Target, a bacterial methylated-DNA--[protein]-cysteine S-methyltransferase: MKTNFKEKIYSLTKLIPRGKVATYGQLAKLAGHPKAARAVGVFMKNNPHAPLVPCHRVVASDGSLTGYSGRGGIDKKRQMLKDEGVSFNKEKVDLSTTSWKV

Starting nanobody, numbered sequentially along its chain: QVQLVESGGGLVQPGGSLRLSCVDSRSTISESFSNWYRQAPGKERELVAALLDSGSTIYADSVKGRFTISRDNAKNTVYLQMRDLKPEDTAVYYCNLLFVYSVKPGPWGQGTQVTVSS

Backbone model:
């Protein structure tokens, strides 16, 4: 059961549509562990399959970009989201228009 | 060879209903996320509904309250019950399994056409 949590988070991450974002807490809740947002953040940081597992679509609850496991870091993550049509207010994603509504 | 066969599509008037079926010959449906996607002409394939291995459901906002995903593990079948259909629901609908332990999704089938004529 515990050994499936990381893989379940990666599978949920694969469901986030292009042009939408989810938060770490949202994924934790969907995976049945609503208090485990920090663990989700660690899974995203250590994602060995970027961008096939699109961790760039996972952001903080305030829309902040906190890092990207793929090549190019936060700057690449921001560019990928912009290319997907995600709106920003300065350095933060505009969650009101782009959050994955599930 | 793994095959997913979608069926149940057709032509329906706005406000109508259809039930799509997806049969998986591998009998592994209970160990996966069972997903319905759709692709309208000129658009990217988009997730419509997902049924998690826990039994929890995810729906695209555009279909919430109108579509219901379910499965019958004994029949290796995933369903998408569509109600109150609208012209914007017109698309080819595909099912696909996402295994918790796999990076790659399985291959796509032919899909089933749903056409909602205004």
């Amino acid at each position: 059961m515990k050994t499936n949590f990381k893989e379940k988070i990666y599978s949920l991450t694969k469901l986030i549509p292009r042009g939408k974002v989810a938060t770490y807490g949202q994924l934790a809740k969907l995976a049945g562990h609503p208090k485990a947002a920090r663990a989700v953040g660690v899974f995203m940081k250590n994602n060995p399959h970027a961008p096939l597992v699109p961790c760039h679509r996972v952001v903080a609850s305030d829309g902040s970009l906190t890092g990207y496991s793929g090549r190019g870091g936060i700057d690449k993550k921001r560019q990928m989201l912009k290319d997907e049509g995600v709106s920003f207010n300065k350095e933060k994603v505009d969650l009101s228009t782009t959050s994955w509504k599930v | 060879q793994v095959q997913l066969v979608e069926s149940g599509g057709g032509l329906v008037q706005p406000g109508g209903s259809l039930r799509l079926s997806c049969v998986d010959s591998r009998s592994t449906i209970s160990e996966s996320f069972s997903n319905w996607y759709r692709q309208a002409p000129g658009k990217e394939r988009e997730l419509v509904a997902a049924l998690l291995d826990s039994g929890s459901t995810i729906y695209a906002d555009s279909v919430k309250g109108r579509f219901t995903i379910s499965r019958d593990n004994a029949k290796n079948t995933v369903y998408l019950q569509m109600r109150d259909l609208k012209p914007e629901d017109t698309a080819v609908y595909y099912c696909n399994l996402l295994f918790v332990y796999s990076v790659k999704p399985g291959p796509w089938g032919q899909g089933t056409q749903v056409t909602v004529s205004s």

No binding measurements entered this work; every structure and outcome was computed.

## Step 1: S102W

The binder's Ser102, in CDR3, made a backbone hydrogen bond to target Lys14. The predicted verdict on S102W was essentially unchanged binding. Trp102 kept the bond, and binder Lys104 picked up a contact with target Leu52. A backbone bond needs no particular side chain, which probably explained the tolerance. The starting design stayed.

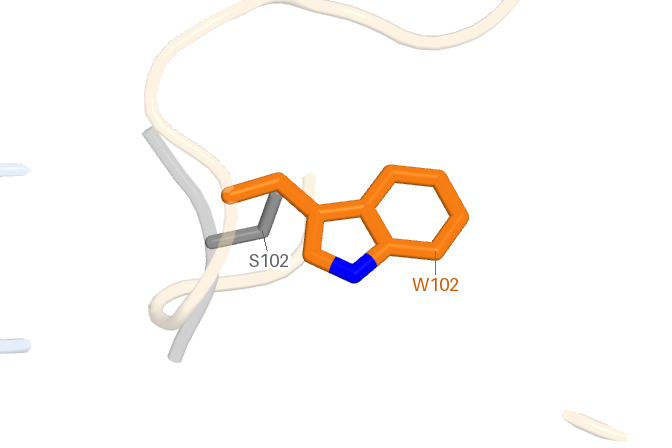
S102W, with no target residue near enough to draw; close-ups show old side chains in gray, new ones in orange and target residues in blue. Here and below, any dashes link polar atoms that lie close in one sampled model; the text follows the consensus of the predictions, so the two can differ.

## Step 2: S54D+I58Y+Y101N

In CDR2, Ser54 grazed target Lys8, while Ile58 rested on target Leu30, Trp100 and Val102. In CDR3, Tyr101 lay against target Glu7. Checked in silico, S54D+I58Y+Y101N looked like a large downgrade and was dropped. No reliable binding pose emerged. Tyrosine may have been too bulky for the hydrophobic patch under position 58, but no replacement could be singled out.

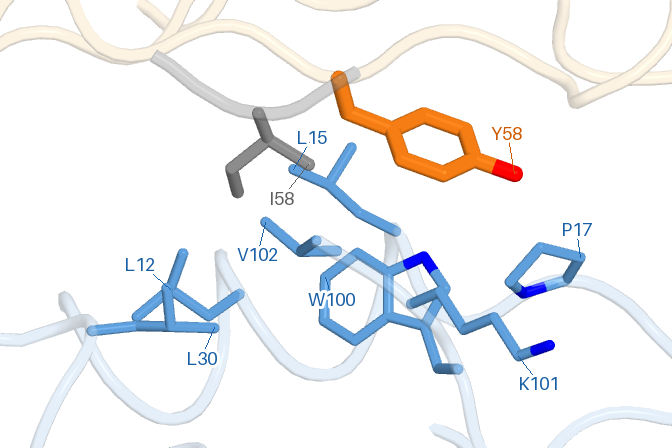
I58Y among target Leu12, Leu15, Leu30, Trp100 and Val102.

## Step 3: S54D+V100L+Y101M

Binder Ser54 sat at the edge of target Lys8, and Val100 and Tyr101 in CDR3 both touched target Glu7. For S54D+V100L+Y101M, predicted affinity was higher, and this became the best design so far.

Asp54 took over the salt bridge to Lys8 from binder Asp53, and binder Leu52 settled against the same lysine. Leu100 reached target Tyr10 as well as Glu7, while Met101 had no stable contact. A better-placed negative charge was a plausible reason for the gain, though the replacements were not separated.

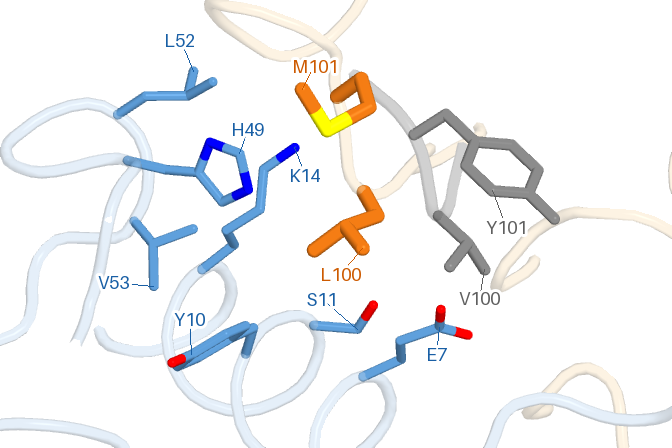
V100L+Y101M near target Glu7, Tyr10 and Lys14, with the old binder laid onto the new pose.

## Step 4: L52F+D53N+D54S

In CDR2, binder Leu52 leaned on target Lys8, Asp53 hydrogen-bonded to target Thr3, and Asp54 held the salt bridge. The verdict on L52F+D53N+D54S was sharply reduced predicted binding, with no dependable pose. Removing both carboxylates left this stretch without a charge partner for Lys8, and the phenylalanine may also have crowded it. The variant was discarded.

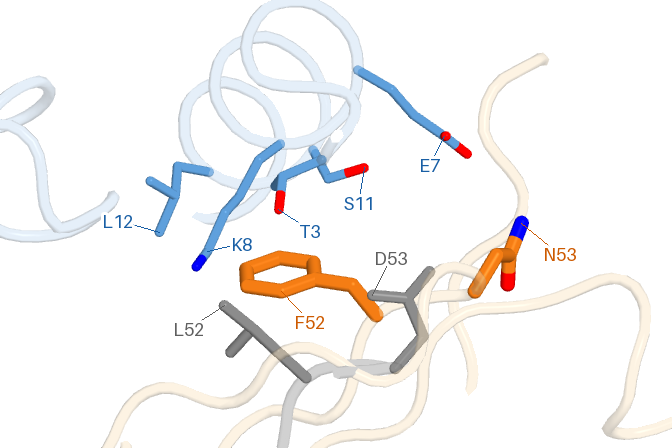
L52F+D53N beside target Thr3, Glu7, Lys8, Ser11 and Leu12.

## Step 5: I58Y+L98I+L100F

Binder Ile58 covered target Leu30 and Val102. In CDR3, Leu98 touched target Lys14 and Leu15, and Leu100 touched Glu7 and Tyr10. In silico, I58Y+L98I+L100F came out far weaker and was set aside. The complex could not be modelled with confidence. This had now happened to both Tyr58 variants, which cast suspicion on the tyrosine, although the reshaped CDR3 side chains could also have been responsible.

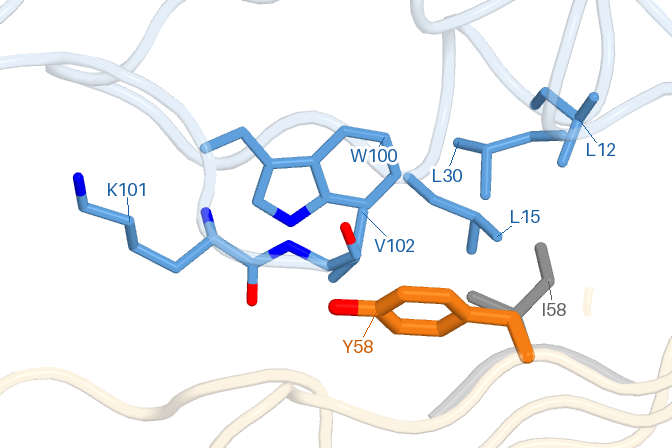
I58Y near target Leu30, Trp100 and Val102, with the variant laid onto the earlier design's pose.

## Step 6: L98R+L100Y+M101L

Binder Leu98 lay on target Lys14 and Leu15, Leu100 lay on Glu7 and Tyr10, and Met101 had no regular partner. Predicted affinity for L98R+L100Y+M101L was lower than for the best design so far, which stayed.

Arg98 kept only Leu15, Tyr100 retained the leucine's partners, and Leu101 met target His49. In the framework, binder Asp61 lost its packing and backbone hydrogen bond with target Lys101. Placing a positive charge near Lys14 may have contributed.

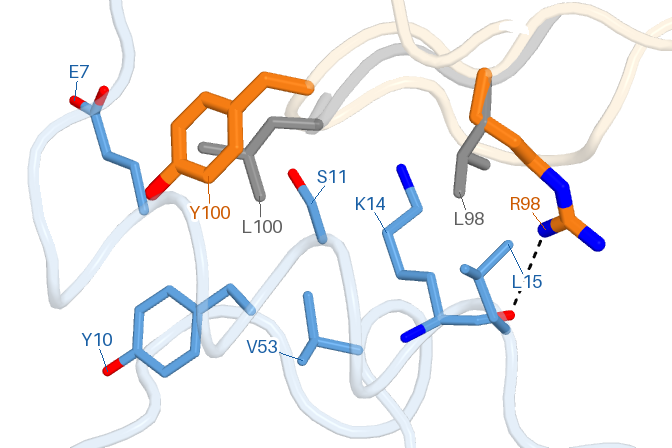
L98R+L100Y along target Glu7, Tyr10, Ser11, Lys14 and Leu15.

## Step 7: E31N

The binder's Glu31, in CDR1, had no persistent contact with the target. The computed verdict on E31N was about the same binding. Asn31 only brushed target Met1, so the swap apparently neither removed nor added much. Glu31 stayed.

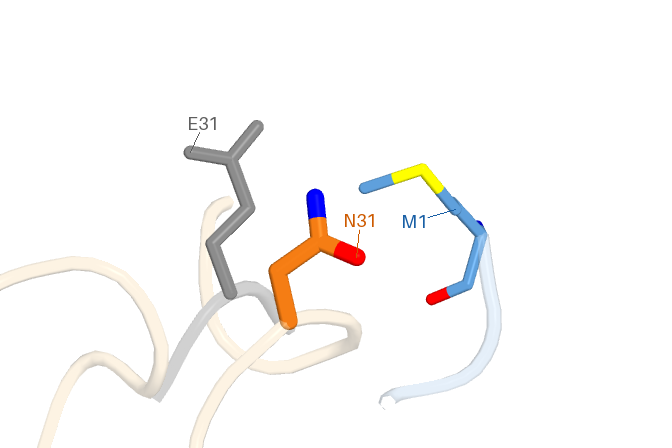
E31N next to target Met1.

## Step 8: S34R

Binder Ser34, also in CDR1, made no lasting target contact. Checked in silico, S34R looked like an upgrade and became the best design so far. Arg34 had no steady partner on the target either, so the contacts did not explain the gain. An indirect effect on the binder's loops was possible, since the neighbouring Phe33 sat in the interface.

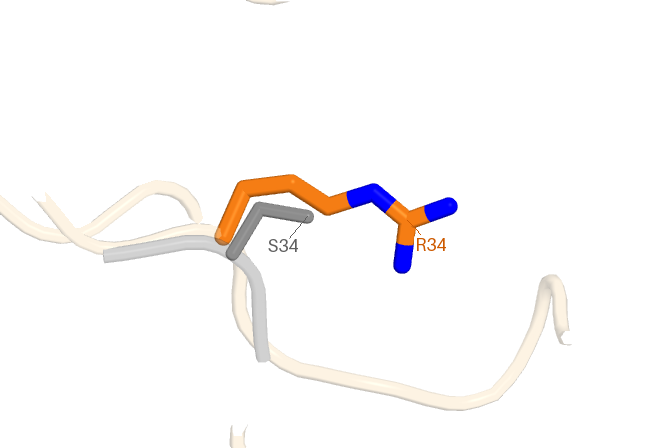
S34R, with no target residue close enough to be drawn.

## Step 9: L100V

In the Arg34 design, binder Leu100 rested on target Thr3. Variant L100V, which restored the starting residue, had higher predicted affinity and became the best design so far. Val100 touched both Thr3 and Glu7. The shorter, branched side chain seemed to fit better where the target's N-terminal segment met its helix. This suggested that the gain in step 3 had come from the other replacements.

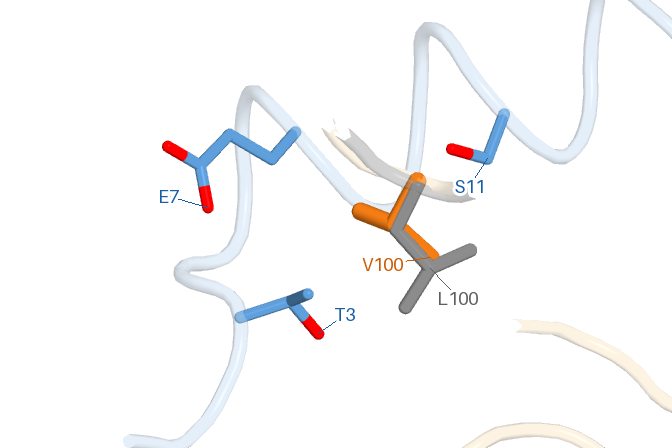
L100V beside target Thr3, Glu7 and Ser11.

## Step 10: S56K

Binder Ser56, in CDR2, just reached target Lys8. The verdict on S56K was reduced predicted binding, and it was not kept. Lys56 only skimmed target Leu30 and Gly32. Binder Asp53 regained a salt bridge to Lys8, but binder Leu52 lost its contact there. An added positive charge close to Lys8 probably disturbed the arrangement around it.

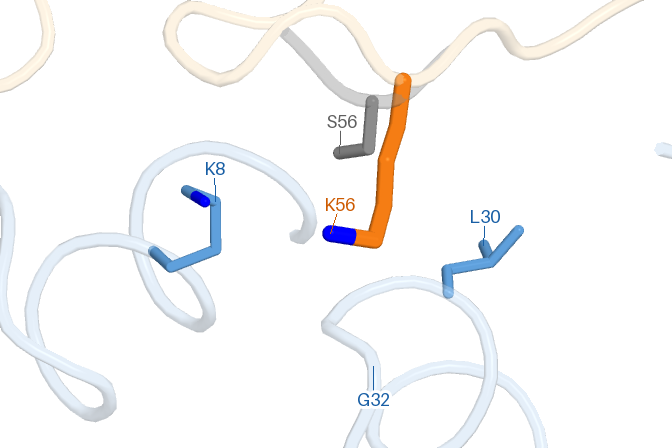
S56K near target Lys8, Leu30 and Gly32.

## Step 11: S56K+M101T+K104G

Binder Ser56 grazed target Lys8, Met101 by now lay on target Glu7, and Lys104 in CDR3 had no stable partner. In silico, S56K+M101T+K104G looked like a severe downgrade and was dropped.

Each new side chain made only glancing contact. Binder Phe33, Leu47 and Leu52 gained contacts with target Lys8, Leu15 and Leu12, respectively, while binder Leu52 left Lys8. Backbone hydrogen bonds from binder Asp61 to target Lys101 and from binder Phe99 to target Lys14 disappeared. The predicted loss exceeded that of S56K alone, suggesting a further cost from one or both CDR3 replacements.

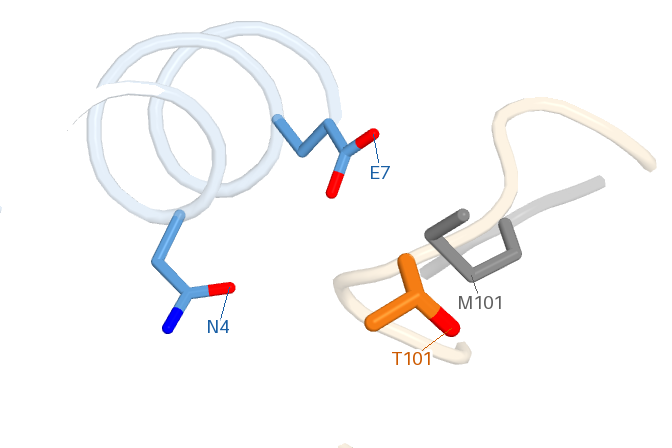
M101T near target Asn4 and Glu7.

## Step 12: V103E

Binder Val103, in CDR3, sat against His49 and Leu52 in a target loop. For V103E, predicted affinity was lower, and valine stayed. Glu103 kept target Leu52 but lost His49. A carboxylate, which prefers to stay hydrated, was likely a poor match for this largely nonpolar spot.

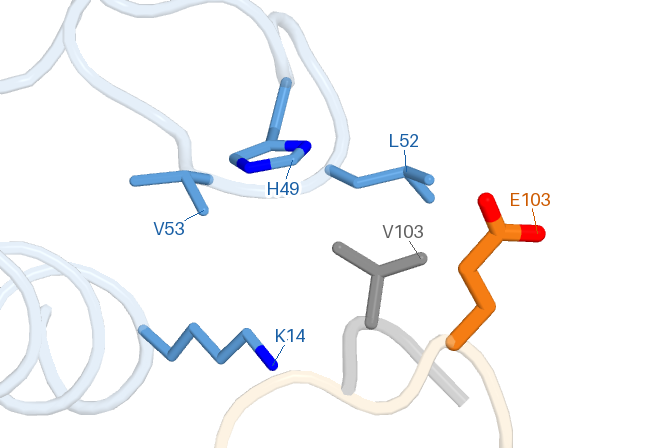
V103E near target Lys14, His49, Leu52 and Val53.

## Step 13: E31N

In the best design so far, binder Glu31 had come to lie against target Met1 and Thr3. The predicted verdict on E31N in this setting was little change in binding, and it was not adopted. Asn31 held neither contact steadily, which implied that these contacts with the target's N-terminus were worth little.

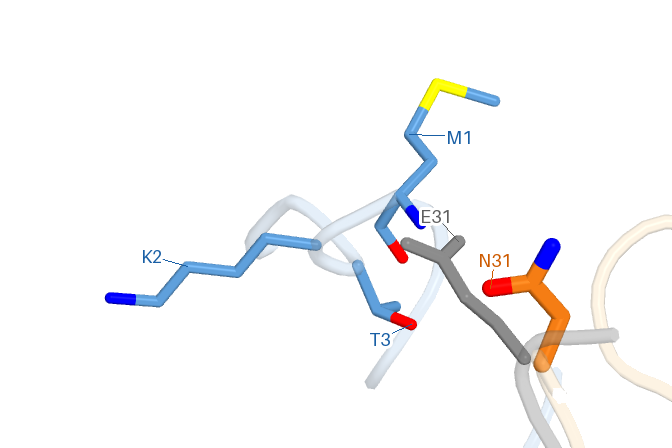
E31N beside target Met1, Lys2 and Thr3.

## Step 14: F33L

Binder Phe33, in CDR1, covered Ser11, Leu12 and Leu15 on the target helix. Checked in silico, F33L looked like a major downgrade and was discarded.

Leu33 reached only Ser11. In CDR3, Leu98 lost target Ser11, Val100 lost Thr3 and Met101 lost Glu7. A new hydrogen bond from binder Ser56 to target Lys8 and a contact from binder Ile58 to target Leu12 did not compensate. The broad aromatic ring apparently both covered the helix's leucines and helped seat the neighbouring loop.

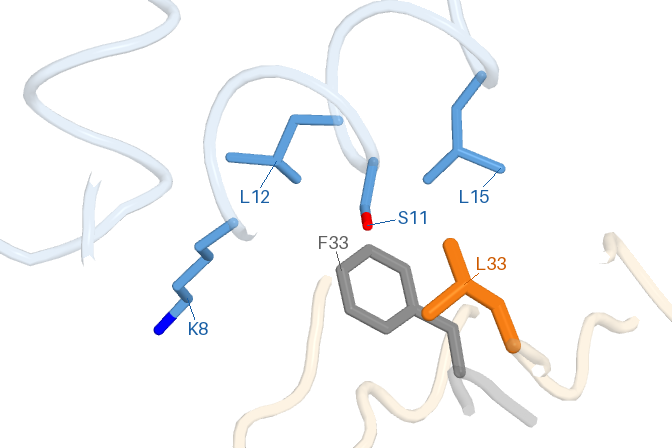
F33L facing target Lys8, Ser11, Leu12 and Leu15.

## Step 15: E31N+V100L+M101T

Binder Glu31 touched target Met1 and Thr3, Val100 touched Thr3 and Glu7, and Met101 touched Glu7. Variant E31N+V100L+M101T had lower predicted affinity and was not carried forward.

Asn31 kept only faint contacts, Leu100 traded Glu7 for Ser11, and Thr101 had no steady partner. E31N alone had been neutral, so the likelier cause was both CDR3 positions leaving Glu7, consistent with the preference for valine in step 9.

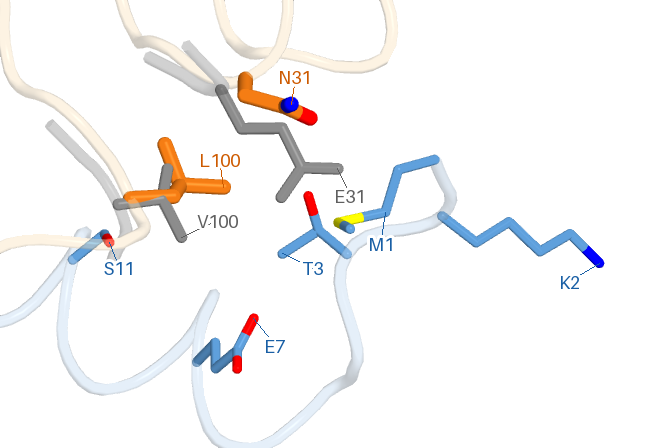
E31N+V100L near target Met1, Thr3, Glu7 and Ser11.

## Step 16: V103P

Binder Val103 rested on target His49 and Leu52. The verdict on V103P was roughly unchanged predicted binding, so valine remained. Pro103 preserved both contacts. Taken with V103E, this suggested that compact nonpolar character mattered here more than exact shape.

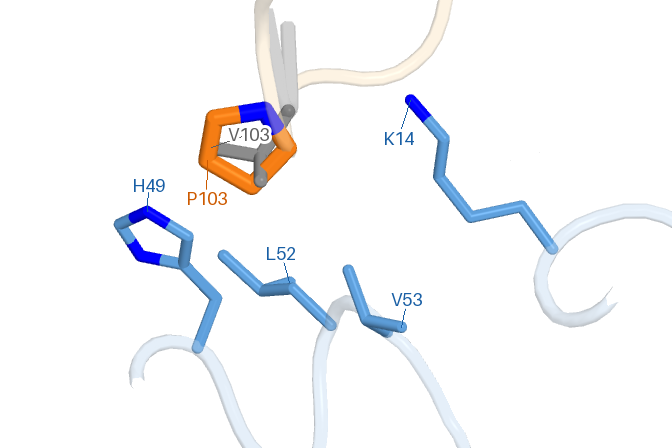
V103P near target Lys14, His49, Leu52 and Val53.

## Step 17: E31N+I58L+V100L

Binder Glu31 lay on target Met1 and Thr3, Ile58 on Leu30 and Val102, and Val100 on Thr3 and Glu7. In silico, E31N+I58L+V100L came out much weaker and was dropped.

Asn31 loosened its contacts and Leu100 lost Glu7, while Leu58 kept the isoleucine's partners and binder Leu47 gained target Leu15. The drop was larger than in step 15, which shared E31N and V100L. That hinted at a preference for isoleucine's shape at 58, though the contacts did not show why and I58L was never tested alone.

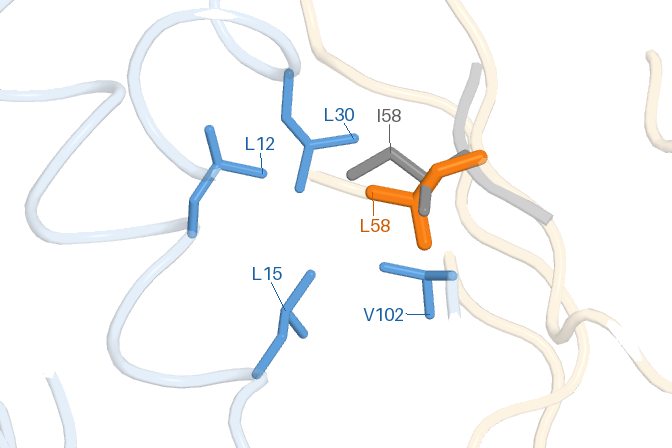
I58L among target Leu12, Leu15, Leu30 and Val102.

## Step 18: E31D+M101T+K104E

Binder Glu31 contacted target Met1 and Thr3, Met101 contacted Glu7, and Lys104 had no consistent partner. Predicted affinity for E31D+M101T+K104E fell below that of the best design so far, which stayed.

Asp31 skimmed the target's N-terminus, Thr101 hardly reached Glu7, and Glu104 found no steady contact. Threonine may have been too short to replace methionine, as every variant carrying it was predicted weaker, but it always came with other changes.

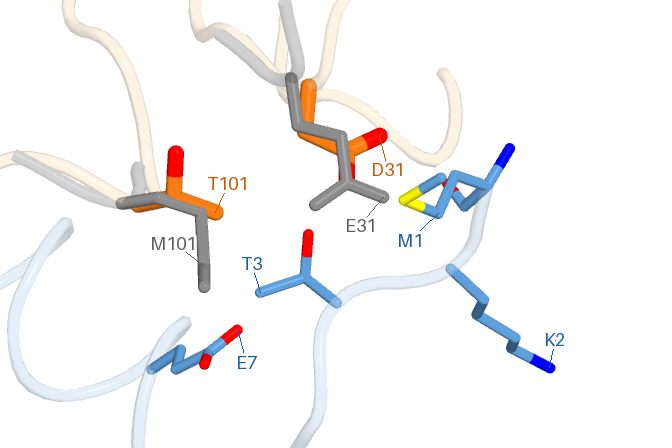
E31D+M101T near target Met1, Lys2, Thr3 and Glu7.

## Step 19: D54F

Binder Asp54 formed the salt bridge to target Lys8. The verdict on D54F was greatly reduced predicted binding, and aspartate stayed. Phe54 lay against target Lys8 and Ala31, while binder Leu52 moved from Lys8 to target Leu12. Nonpolar contact apparently could not replace the charge pair, and the ring's bulk may have added to the cost.

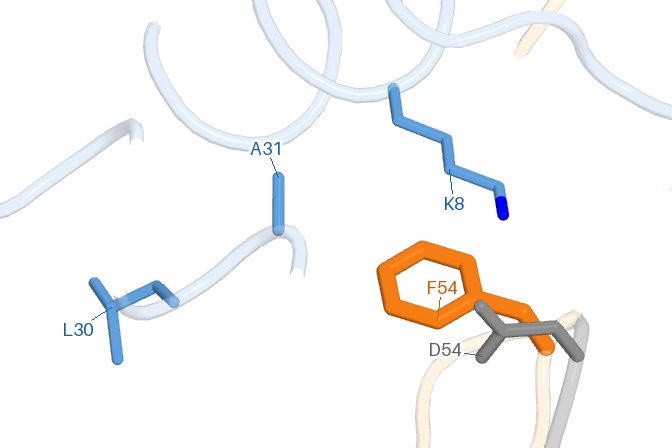
D54F beside target Lys8, Leu30 and Ala31.

## The resulting design

The best design overall came from step 9 and differed from the start by S34R+S54D+Y101M. It was predicted to bind far better than the starting nanobody, with a confidently modelled interface.

Final sequence: QVQLVESGGGLVQPGGSLRLSCVDSRSTISESFRNWYRQAPGKERELVAALLDDGSTIYADSVKGRFTISRDNAKNTVYLQMRDLKPEDTAVYYCNLLFVMSVKPGPWGQGTQVTVSS

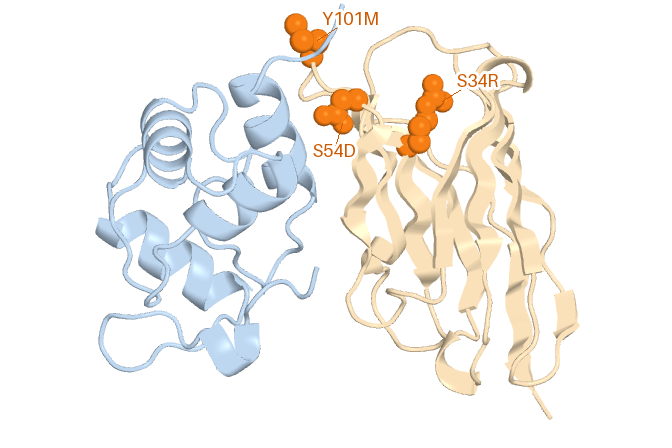
The whole final complex, with the target in pale blue, the binder in pale orange and side chains that differ from the start as orange spheres.

## What the target wanted

The predictions favored a binder built around the target helix from Glu7 to Leu15. The clearest needs were an aromatic ring at binder position 33, covering target Ser11, Leu12 and Leu15, and an acid at 54, paired with target Lys8. Binder Leu52 and Asp53 supported that pair by contacting target Lys8 and Thr3.

Around this core, the predictions favored modest nonpolar side chains on the binder: valine over leucine at 100, against target Thr3 and Glu7, and valine or proline at 103, against target His49 and Leu52. Evidence for binder Ile58, Leu98 and Met101 came only from combined replacements. Backbone hydrogen bonds tied binder Phe99 and Ser102 to target Lys14, and binder Asp61 to target Lys101. Arginine was favored at 34 for reasons the contacts did not reveal, while asparagine at 31 and tryptophan at 102 were tolerated.

The predictions argued against leucine at binder position 33, phenylalanine at 54, lysine at 56 and glutamate at 103. More tentatively, they disfavored tyrosine or leucine at 58, threonine at 101, and removing both CDR2 acids near the target's Lys8.